# Substitutions in a minibinder for kelch-like protein 15

The target is kelch-like protein 15 isoform X1 from Pomacea canaliculata.

Target sequence: MSAQNMEAKRTEVKRESEESEISKEDEKEEEEVHTNRFQTGDQHSDITLVVEGRKLHVHKTLLMLHSPVFERMLLADFKEKGSGEIQLPGKKYSAVFDFLEQIYPGDPIYSISGENIEDLLQLADEYDVEQVFTNCTNFIGMQLCSQCSGETISTDYILFYLGLVERFERLHSLRENMVHRASQIPVHEMEKSKYFLSVPATATRDALLLQLKTRNQESNRYRR

Starting binder: MEEEFEELIEEAAESAEDGDSEEYFEELFEILAEGSGDDEFTNEIVNEFLLKFLKKFFEQEEEQ

Structure prediction before any mutation:
């Protein structure tokens, strides 16, 4: 192999590794800057969110651009000669941190996981942040695509995402797909999932009715 | 509340024996699912009923 072929191969690996490393490097930088970014802020940070007694130094304009709710809160704070601090009672620090990562420039893609997506959606719903719903929709779509994720999605995650899609209207574009995917789960597997009982009954209804209808259509085919 | 659901389960199981079971299930499931509302406990009971009912239906279908 020539040095040019090895160099071209390294360039391609760097690009894929850079895409992964842009994601990982952005994850590292966001983790390091992430800790420093909101924990210390920068010279342009002009408001502080207080969550569980901990401070997140952030930017008014960015919050207002993405959130009509923060816009109203911050305009009201301006009127009251605010302290520069906004209390977010009842919120988890890690959830607010991950939520801010979805809003800030950089690359929010890697900061969504099965572990935090419900918290992100709850915050997005409360603060009316469409960008977070868009990101979560894309994330769930990638999880459903085995070619994209490299894994077949488990029954637990199908039911978990079905539940999220039913609870959050802004995820409705996924509903037909999630109901269809859930309808393919054998009832004995569905029964064993820790998420089954918590799925909103309207979603469960639709998935089970679709399974019933599909089974009847298959039975009629065999009779022919 | 729980006792009312158990009575519905028994009535639904008795009614599911005929050949129009799909239409019966659609109507019953719709009523039960919408009736659960926001109550988490009722939602879990409805989900258990829907699954149990469908399992019994599939078992009967295989016996034929």
């Amino acid at each position: 192999m020539s040095a040019q072929n090895m160099e071209a191969k390294r360039t391609e690996v760097k690009r894929e590794s850079e895409e992964s490393e842009i994601s990982k490097e952005d994850e590292k930088e966001e983790e390091e800057v992430h800790t420093n970014r909101f924990q210390t802020g920068d010279q342009h940070s002009d408001i502080t969110l207080v969550v569980e007694g901990r401070k997140l130094h952030v930017h008014k304009t960015l919050l207002m651009l993405h959130s009509p709710v923060f816009e109203r809160m911050l305009l009201a704070d301006f009127k009251e000669k605010g302290s520069g601090e906004i209390q977010l009672p009842g919120k988890k620090y890690s959830a607010v941190f991950d939520f801010l990562e979805q809003i800030y420039p950089g690359d929010p893609i890697y900061s969504i996981s099965g572990e935090n997506i419900e918290d992100l959606l709850q915050l997005a719903d409360e603060y009316d942040v469409e960008q977070v719903f868009t990101n979560c929709t894309n994330f769930i779509g990638m999880q459903l695509c085995s070619q994209c994720s490299g894994e077949t999605i488990s029954t637990d995650y199908i039911l978990f995402y079905l539940g999220l899609v039913e609870r959050f209207e802004r995820l409705h574009s996924l509903r037909e797909n999630m109901v269809h995917r859930a309808s393919q789960i054998p009832v004995h597997e569905m029964e064993k999932s820790k998420y089954f009982l918590s799925v909103p009954a309207t979603a469960t209804r639709d998935a089970l009715l679709l399974q019933l209808k599909t089974r009847n259509q298959e039975s009629n085919r065999y009779r022919r | 509340m729980e006792e009312e659901f158990e009575e519905l389960i028994e009535e639904a199981a008795e009614s599911a024996e005929d050949g129009d079971s799909e239409e019966y299930f659609e109507e019953l499931f719709e009523i039960l699912a919408e009736g659960s509302g926001d109550d988490e406990f009722t939602n879990e009971i409805v989900n258990e009923f829907l699954l149990k009912f469908l399992k019994k239906f599939f078992e009967q279908e295989e016996e034929q």

Nothing here is measured in the lab: every structure and every effect on binding is a computed prediction.

## Leucine 51 to phenylalanine

The binder's Leu51, in helix 3, rests against the target's Val187, Met190, Glu191 and Phe196. With phenylalanine here, the mutant is predicted to bind worse than the parent, meaning the best design so far. The ring reaches Thr204 and Leu208 on the target, but the binder's Asn47 loses its contacts with Phe196, including a backbone hydrogen bond. The extra bulk probably disturbs this neighbor.

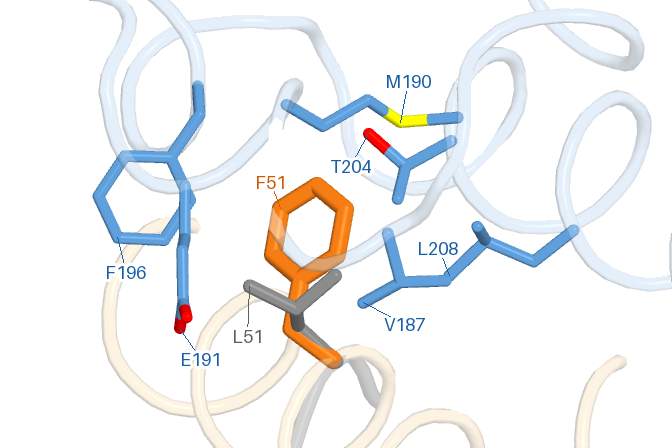
Leucine 51 to phenylalanine near Val187, Phe196 and Leu208, with the old side chain gray, the new one orange and target residues blue. Only one of the repeated predictions is pictured each time, with dashes for its possible hydrogen bonds; only those that persist from model to model count as bonds in the text.

## Asparagine 47 to aspartate

The binder's Asn47 hydrogen-bonds to the target's Thr204 and to the backbone of Phe196, Leu197 and Val199. In the aspartate mutant, predicted binding is far weaker than in the parent. No reliable bound arrangement emerges, so the new contacts are unknown. Aspartate cannot donate hydrogen bonds as an amide does, and its charge would likely be unwelcome beside backbone carbonyls.

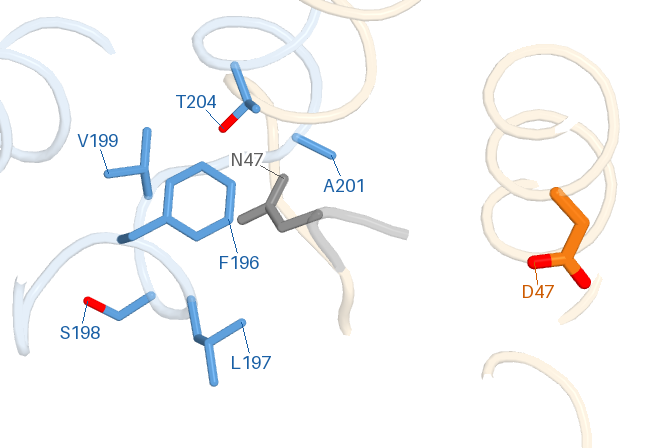
Asparagine 47 to aspartate, overlaid on the parent's pose, near target Phe196, Leu197, Val199 and Thr204.

## Phenylalanine 25 to leucine

Phe25, in the binder's helix 2, touches the target's Leu212. Leucine may leave the binder as potent as the parent, according to the prediction. It keeps that contact, which apparently needs no aromatic ring. The substitution is not kept.

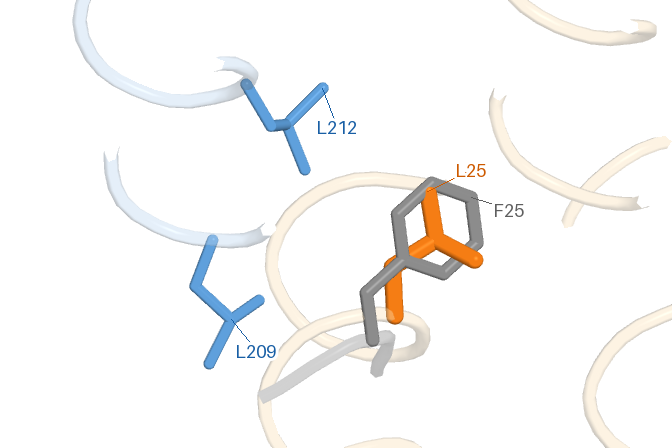
Phenylalanine 25 to leucine beside target Leu209 and Leu212.

## Phenylalanine 58 to asparagine

Phe58, late in the binder's helix 3, lies against the target's Gln211, Leu212 and Arg215. The asparagine mutant's predicted binding outperforms the parent's, so it becomes the new parent. Asn58 hydrogen-bonds to Arg215, suggesting that a small polar group suits this spot.

Contacts along helix 2 also change. The binder's Ser21 gains Leu212 and a hydrogen bond to Asn216, and Phe25 reaches Arg205. Meanwhile, its Glu26 loses a salt bridge to Lys213, Phe29 leaves Leu209, and Ala33 leaves Ala201. Some of the benefit may come from this resettling.

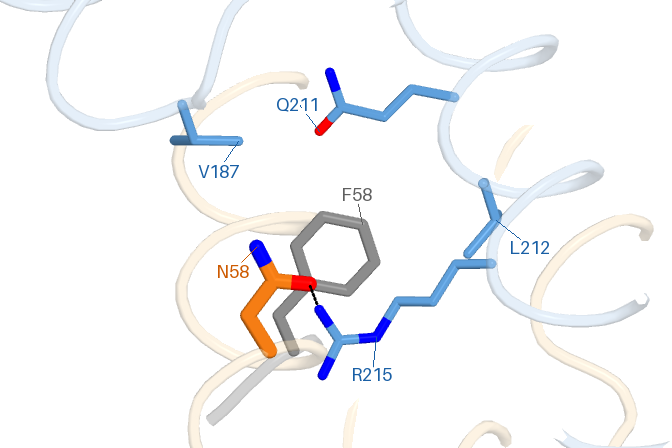
Phenylalanine 58 to asparagine near target Gln211, Leu212 and Arg215.

## Glutamate 11 to methionine

Glu11, in the binder's helix 1, makes no lasting contact with the target. With methionine, the binder is expected to bind about as well as before. The new side chain also stays clear of the target, which probably explains the indifference. The parent is unchanged.

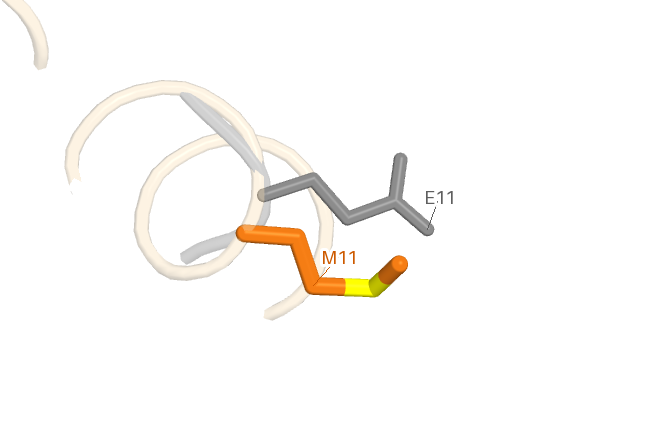
Glutamate 11 to methionine, with no target residue close enough to draw.

## Phenylalanine 25 to methionine

In the current parent, Phe25 meets the target's Arg205, Leu208, Leu209 and Leu212. In the methionine mutant, computed binding is weaker, and phenylalanine stays. Met25 retains only Leu212, and the binder's Ser21 loses its contacts, although Glu26 regains its salt bridge. The broad ring seems to support the resettled helix. Leucine was tolerated in the earlier parent, where Phe25 had less contact to lose.

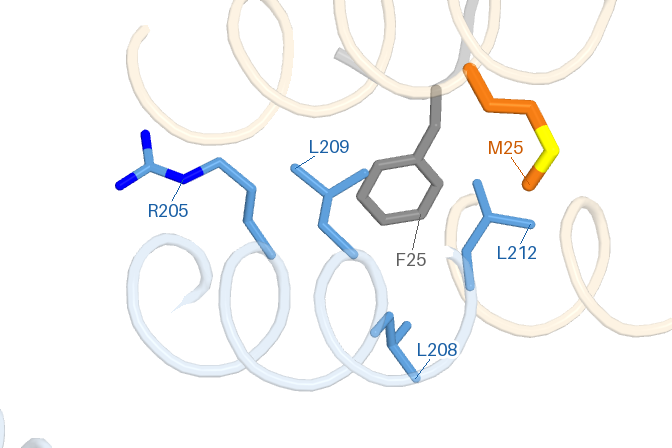
Phenylalanine 25 to methionine near target Arg205, Leu208, Leu209 and Leu212.

## Leucine 50 to methionine

The binder's Leu50, in helix 3, leans on the target's Arg205. Methionine is predicted to leave potency level with the parent's and is not adopted. Met50 only grazes the target's Leu208, so the Arg205 contact may contribute little.

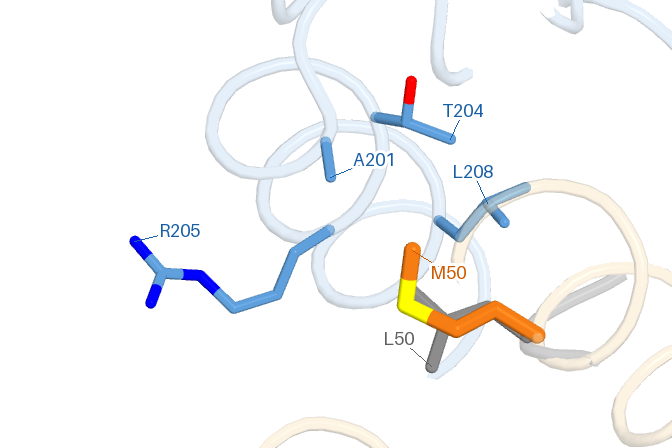
Leucine 50 to methionine near target Arg205 and Leu208.

## Phenylalanine 29 to tyrosine

Phe29, in the binder's helix 2, sits against the target's Ala201 and Arg205. The tyrosine mutant's modelled binding parallels the parent's. Both contacts survive, so there appears to be room for the hydroxyl but no reward for it. Phenylalanine remains.

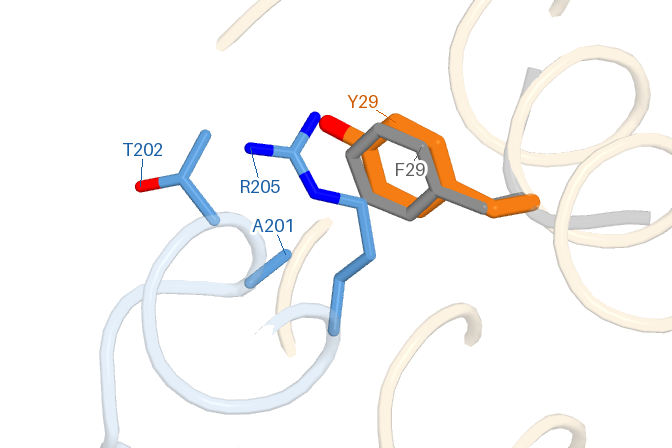
Phenylalanine 29 to tyrosine near target Ala201, Thr202 and Arg205.

## Tyrosine 24 to valine

The binder's Tyr24 lies in helix 2 without consistently touching the target. With valine, the binder ends up binding better in the prediction, and this mutant becomes the parent. Val24 does not engage the target either, and the binder's Asn43 even loses backbone hydrogen bonds to the target's Leu197 and Val199. The contacts do not explain the gain.

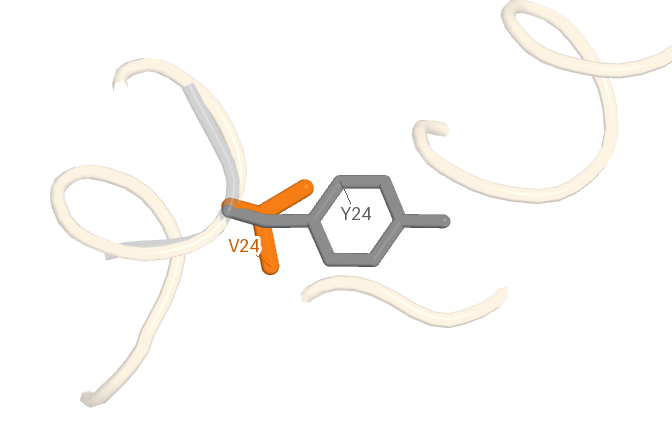
Tyrosine 24 to valine, with no target residue close enough to draw.

## Glutamate 62 to aspartate

Glu62, at the end of the binder's helix 3, has no stable target contact in this parent. In the aspartate mutant, predicted binding is about as strong as before, and glutamate stays. Asp62 does form a salt bridge with the target's Arg215, but charge pairs at an interface's edge often add little because water competes for both partners.

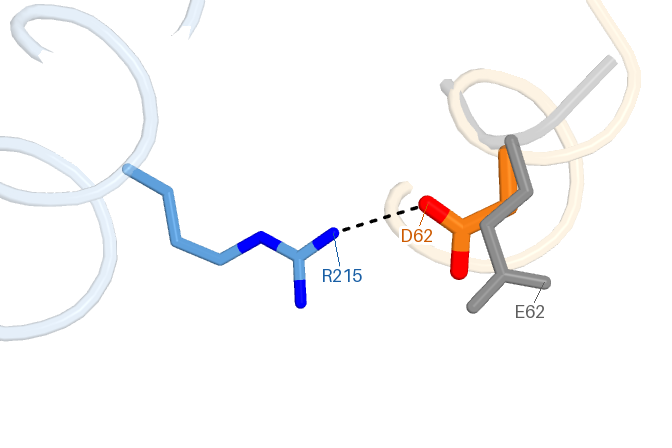
Glutamate 62 to aspartate beside target Arg215.

## Phenylalanine 29 to leucine

The binder's Phe29 still contacts the target's Ala201 and Arg205. Leucine is predicted to make the binder far less potent, so it is dropped. Leu29 keeps Arg205 but trades Ala201 for Leu209. Elsewhere, the binder's Phe25 loses Arg205 and Ser21 loses its hydrogen bond to Asn216, while Asn43 recovers two backbone hydrogen bonds. Since tyrosine is tolerated, a flat aromatic ring here probably helps seat helix 2.

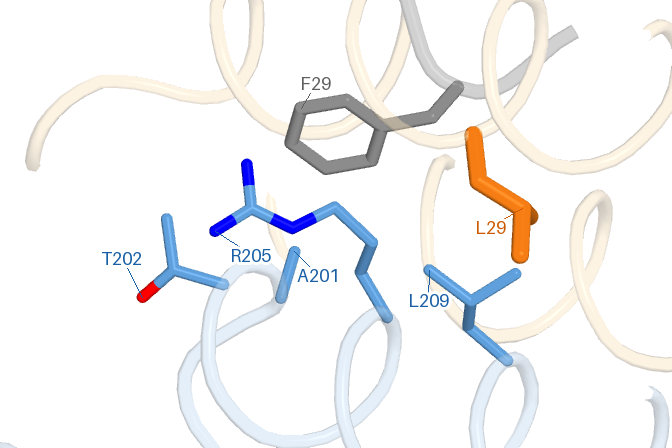
Phenylalanine 29 to leucine near target Ala201, Arg205 and Leu209.

## Aspartate 18 to valine

Asp18, in a binder loop, hydrogen-bonds to the target's Ser219 and forms a salt bridge with Arg223. The valine mutant's computed binding matches the parent's. Val18 keeps neither interaction, suggesting that these peripheral polar links are dispensable. The parent carries on unchanged.

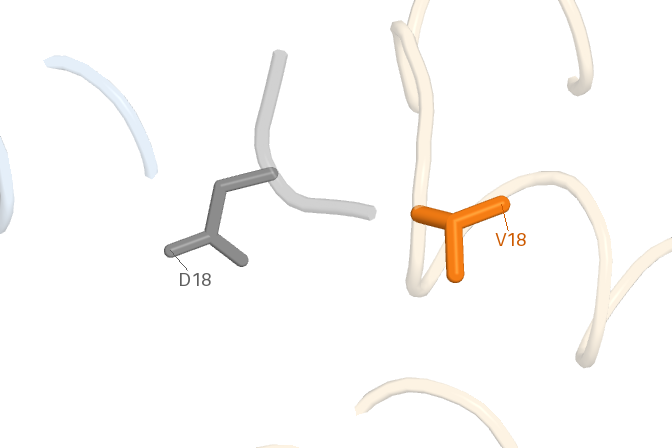
Aspartate 18 to valine, with the parent overlaid on the new pose and no target residue close enough to draw.

## Glutamate 26 to glutamine

The binder's Glu26, in helix 2, touches the target's Leu209. With glutamine, the binder is expected to bind about as well, and the substitution is set aside. The similarly shaped Gln26 preserves the contact, so the charge seems unimportant in this parent.

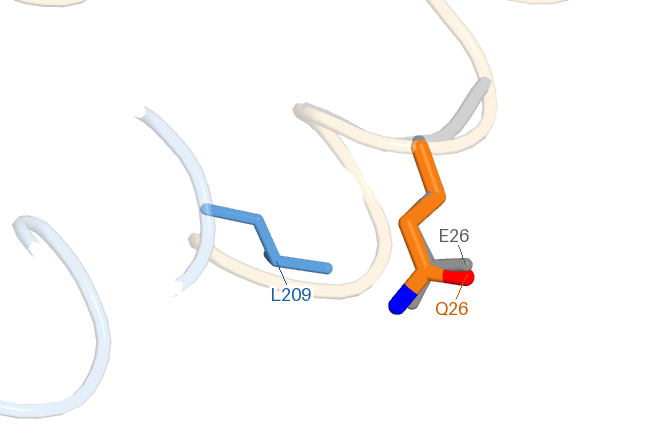
Glutamate 26 to glutamine beside target Leu209.

## Glutamate 22 to methionine

Glu22, in the binder's helix 2, lies along the target's Leu209, Leu212 and Lys213 and hydrogen-bonds to Asn216. In the methionine mutant, modelled binding is as strong as in the parent, which is retained. Met22 loses the hydrogen bond but keeps the other contacts. Either that bond matters little or the more hydrophobic side chain compensates.

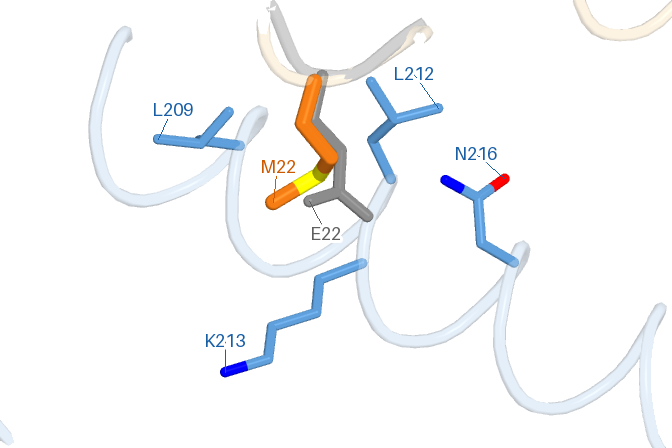
Glutamate 22 to methionine near target Leu209, Leu212, Lys213 and Asn216.

## Leucine 54 to isoleucine

The binder's Leu54, in helix 3, nestles among the target's Val187, Leu208 and Leu212. Isoleucine may leave the binder equally potent, the prediction suggests. Ile54 holds only Leu212, so this hydrophobic patch seems to forgive a change in branching. Leucine stays.

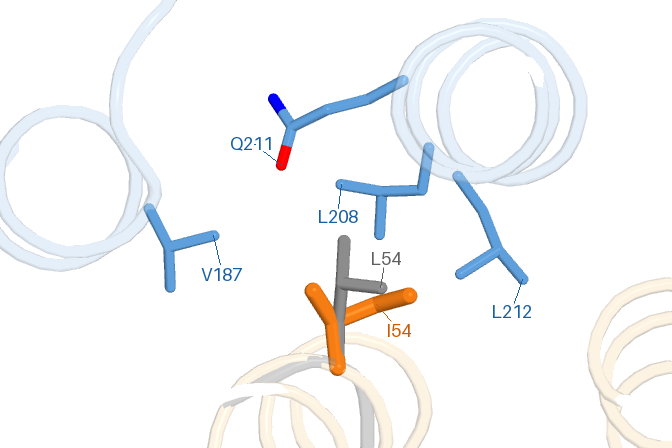
Leucine 54 to isoleucine near target Val187, Leu208 and Leu212.

## Glutamine 64 to aspartate

Gln64, the binder's last residue, has no persistent target contact. The aspartate mutant's predicted binding parallels the parent's, and it is not carried forward. Asp64 likewise finds no partner, so its charge probably goes unfelt.

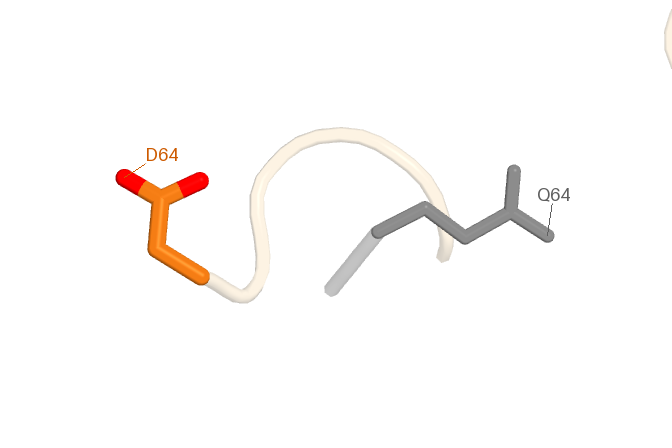
Glutamine 64 to aspartate, with the parent overlaid on the new pose and no target residue close enough to draw.

## The final design

The best design carries two substitutions, phenylalanine 58 to asparagine and tyrosine 24 to valine. It is predicted to bind far better than the starting binder, through a confidently modelled interface.

Final binder: MEEEFEELIEEAAESAEDGDSEEVFEELFEILAEGSGDDEFTNEIVNEFLLKFLKKFNEQEEEQ

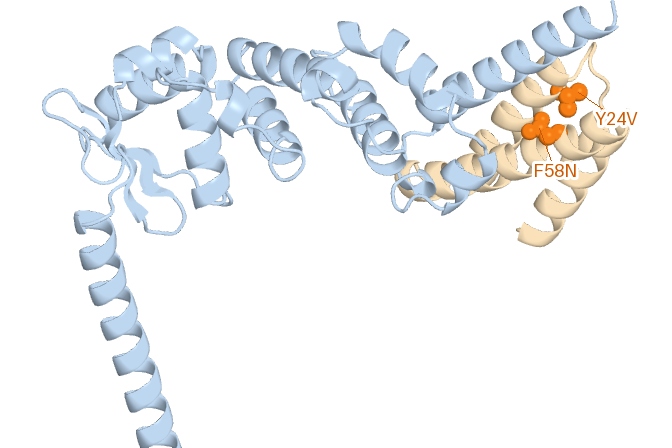
The final complex, with the target pale blue, the binder pale orange and the substituted side chains as orange spheres.

## What this target wants from a binder

The predictions favor a binder that grips with helices 2 and 3. On helix 3, they favor an amide at 47 to hydrogen-bond with the target's backbone and Thr204, leucine at 51 against Val187 and Phe196, and a small polar residue at 58 facing Arg215. Positions 50 and 54 accept the similar hydrophobic side chains tried.

On helix 2, they favor an aromatic ring at 29 over the target's Ala201 and Arg205, and phenylalanine at 25 spanning Arg205 to Leu212 once Asn58 is present. Valine is preferred to tyrosine at 24, for reasons that remain unclear.

The substitutions predicted to cost most are aspartate at binder position 47 and leucine at 29, followed by phenylalanine at 51 and methionine at 25. Adding or removing peripheral salt bridges, as at 62 and 18, makes little predicted difference.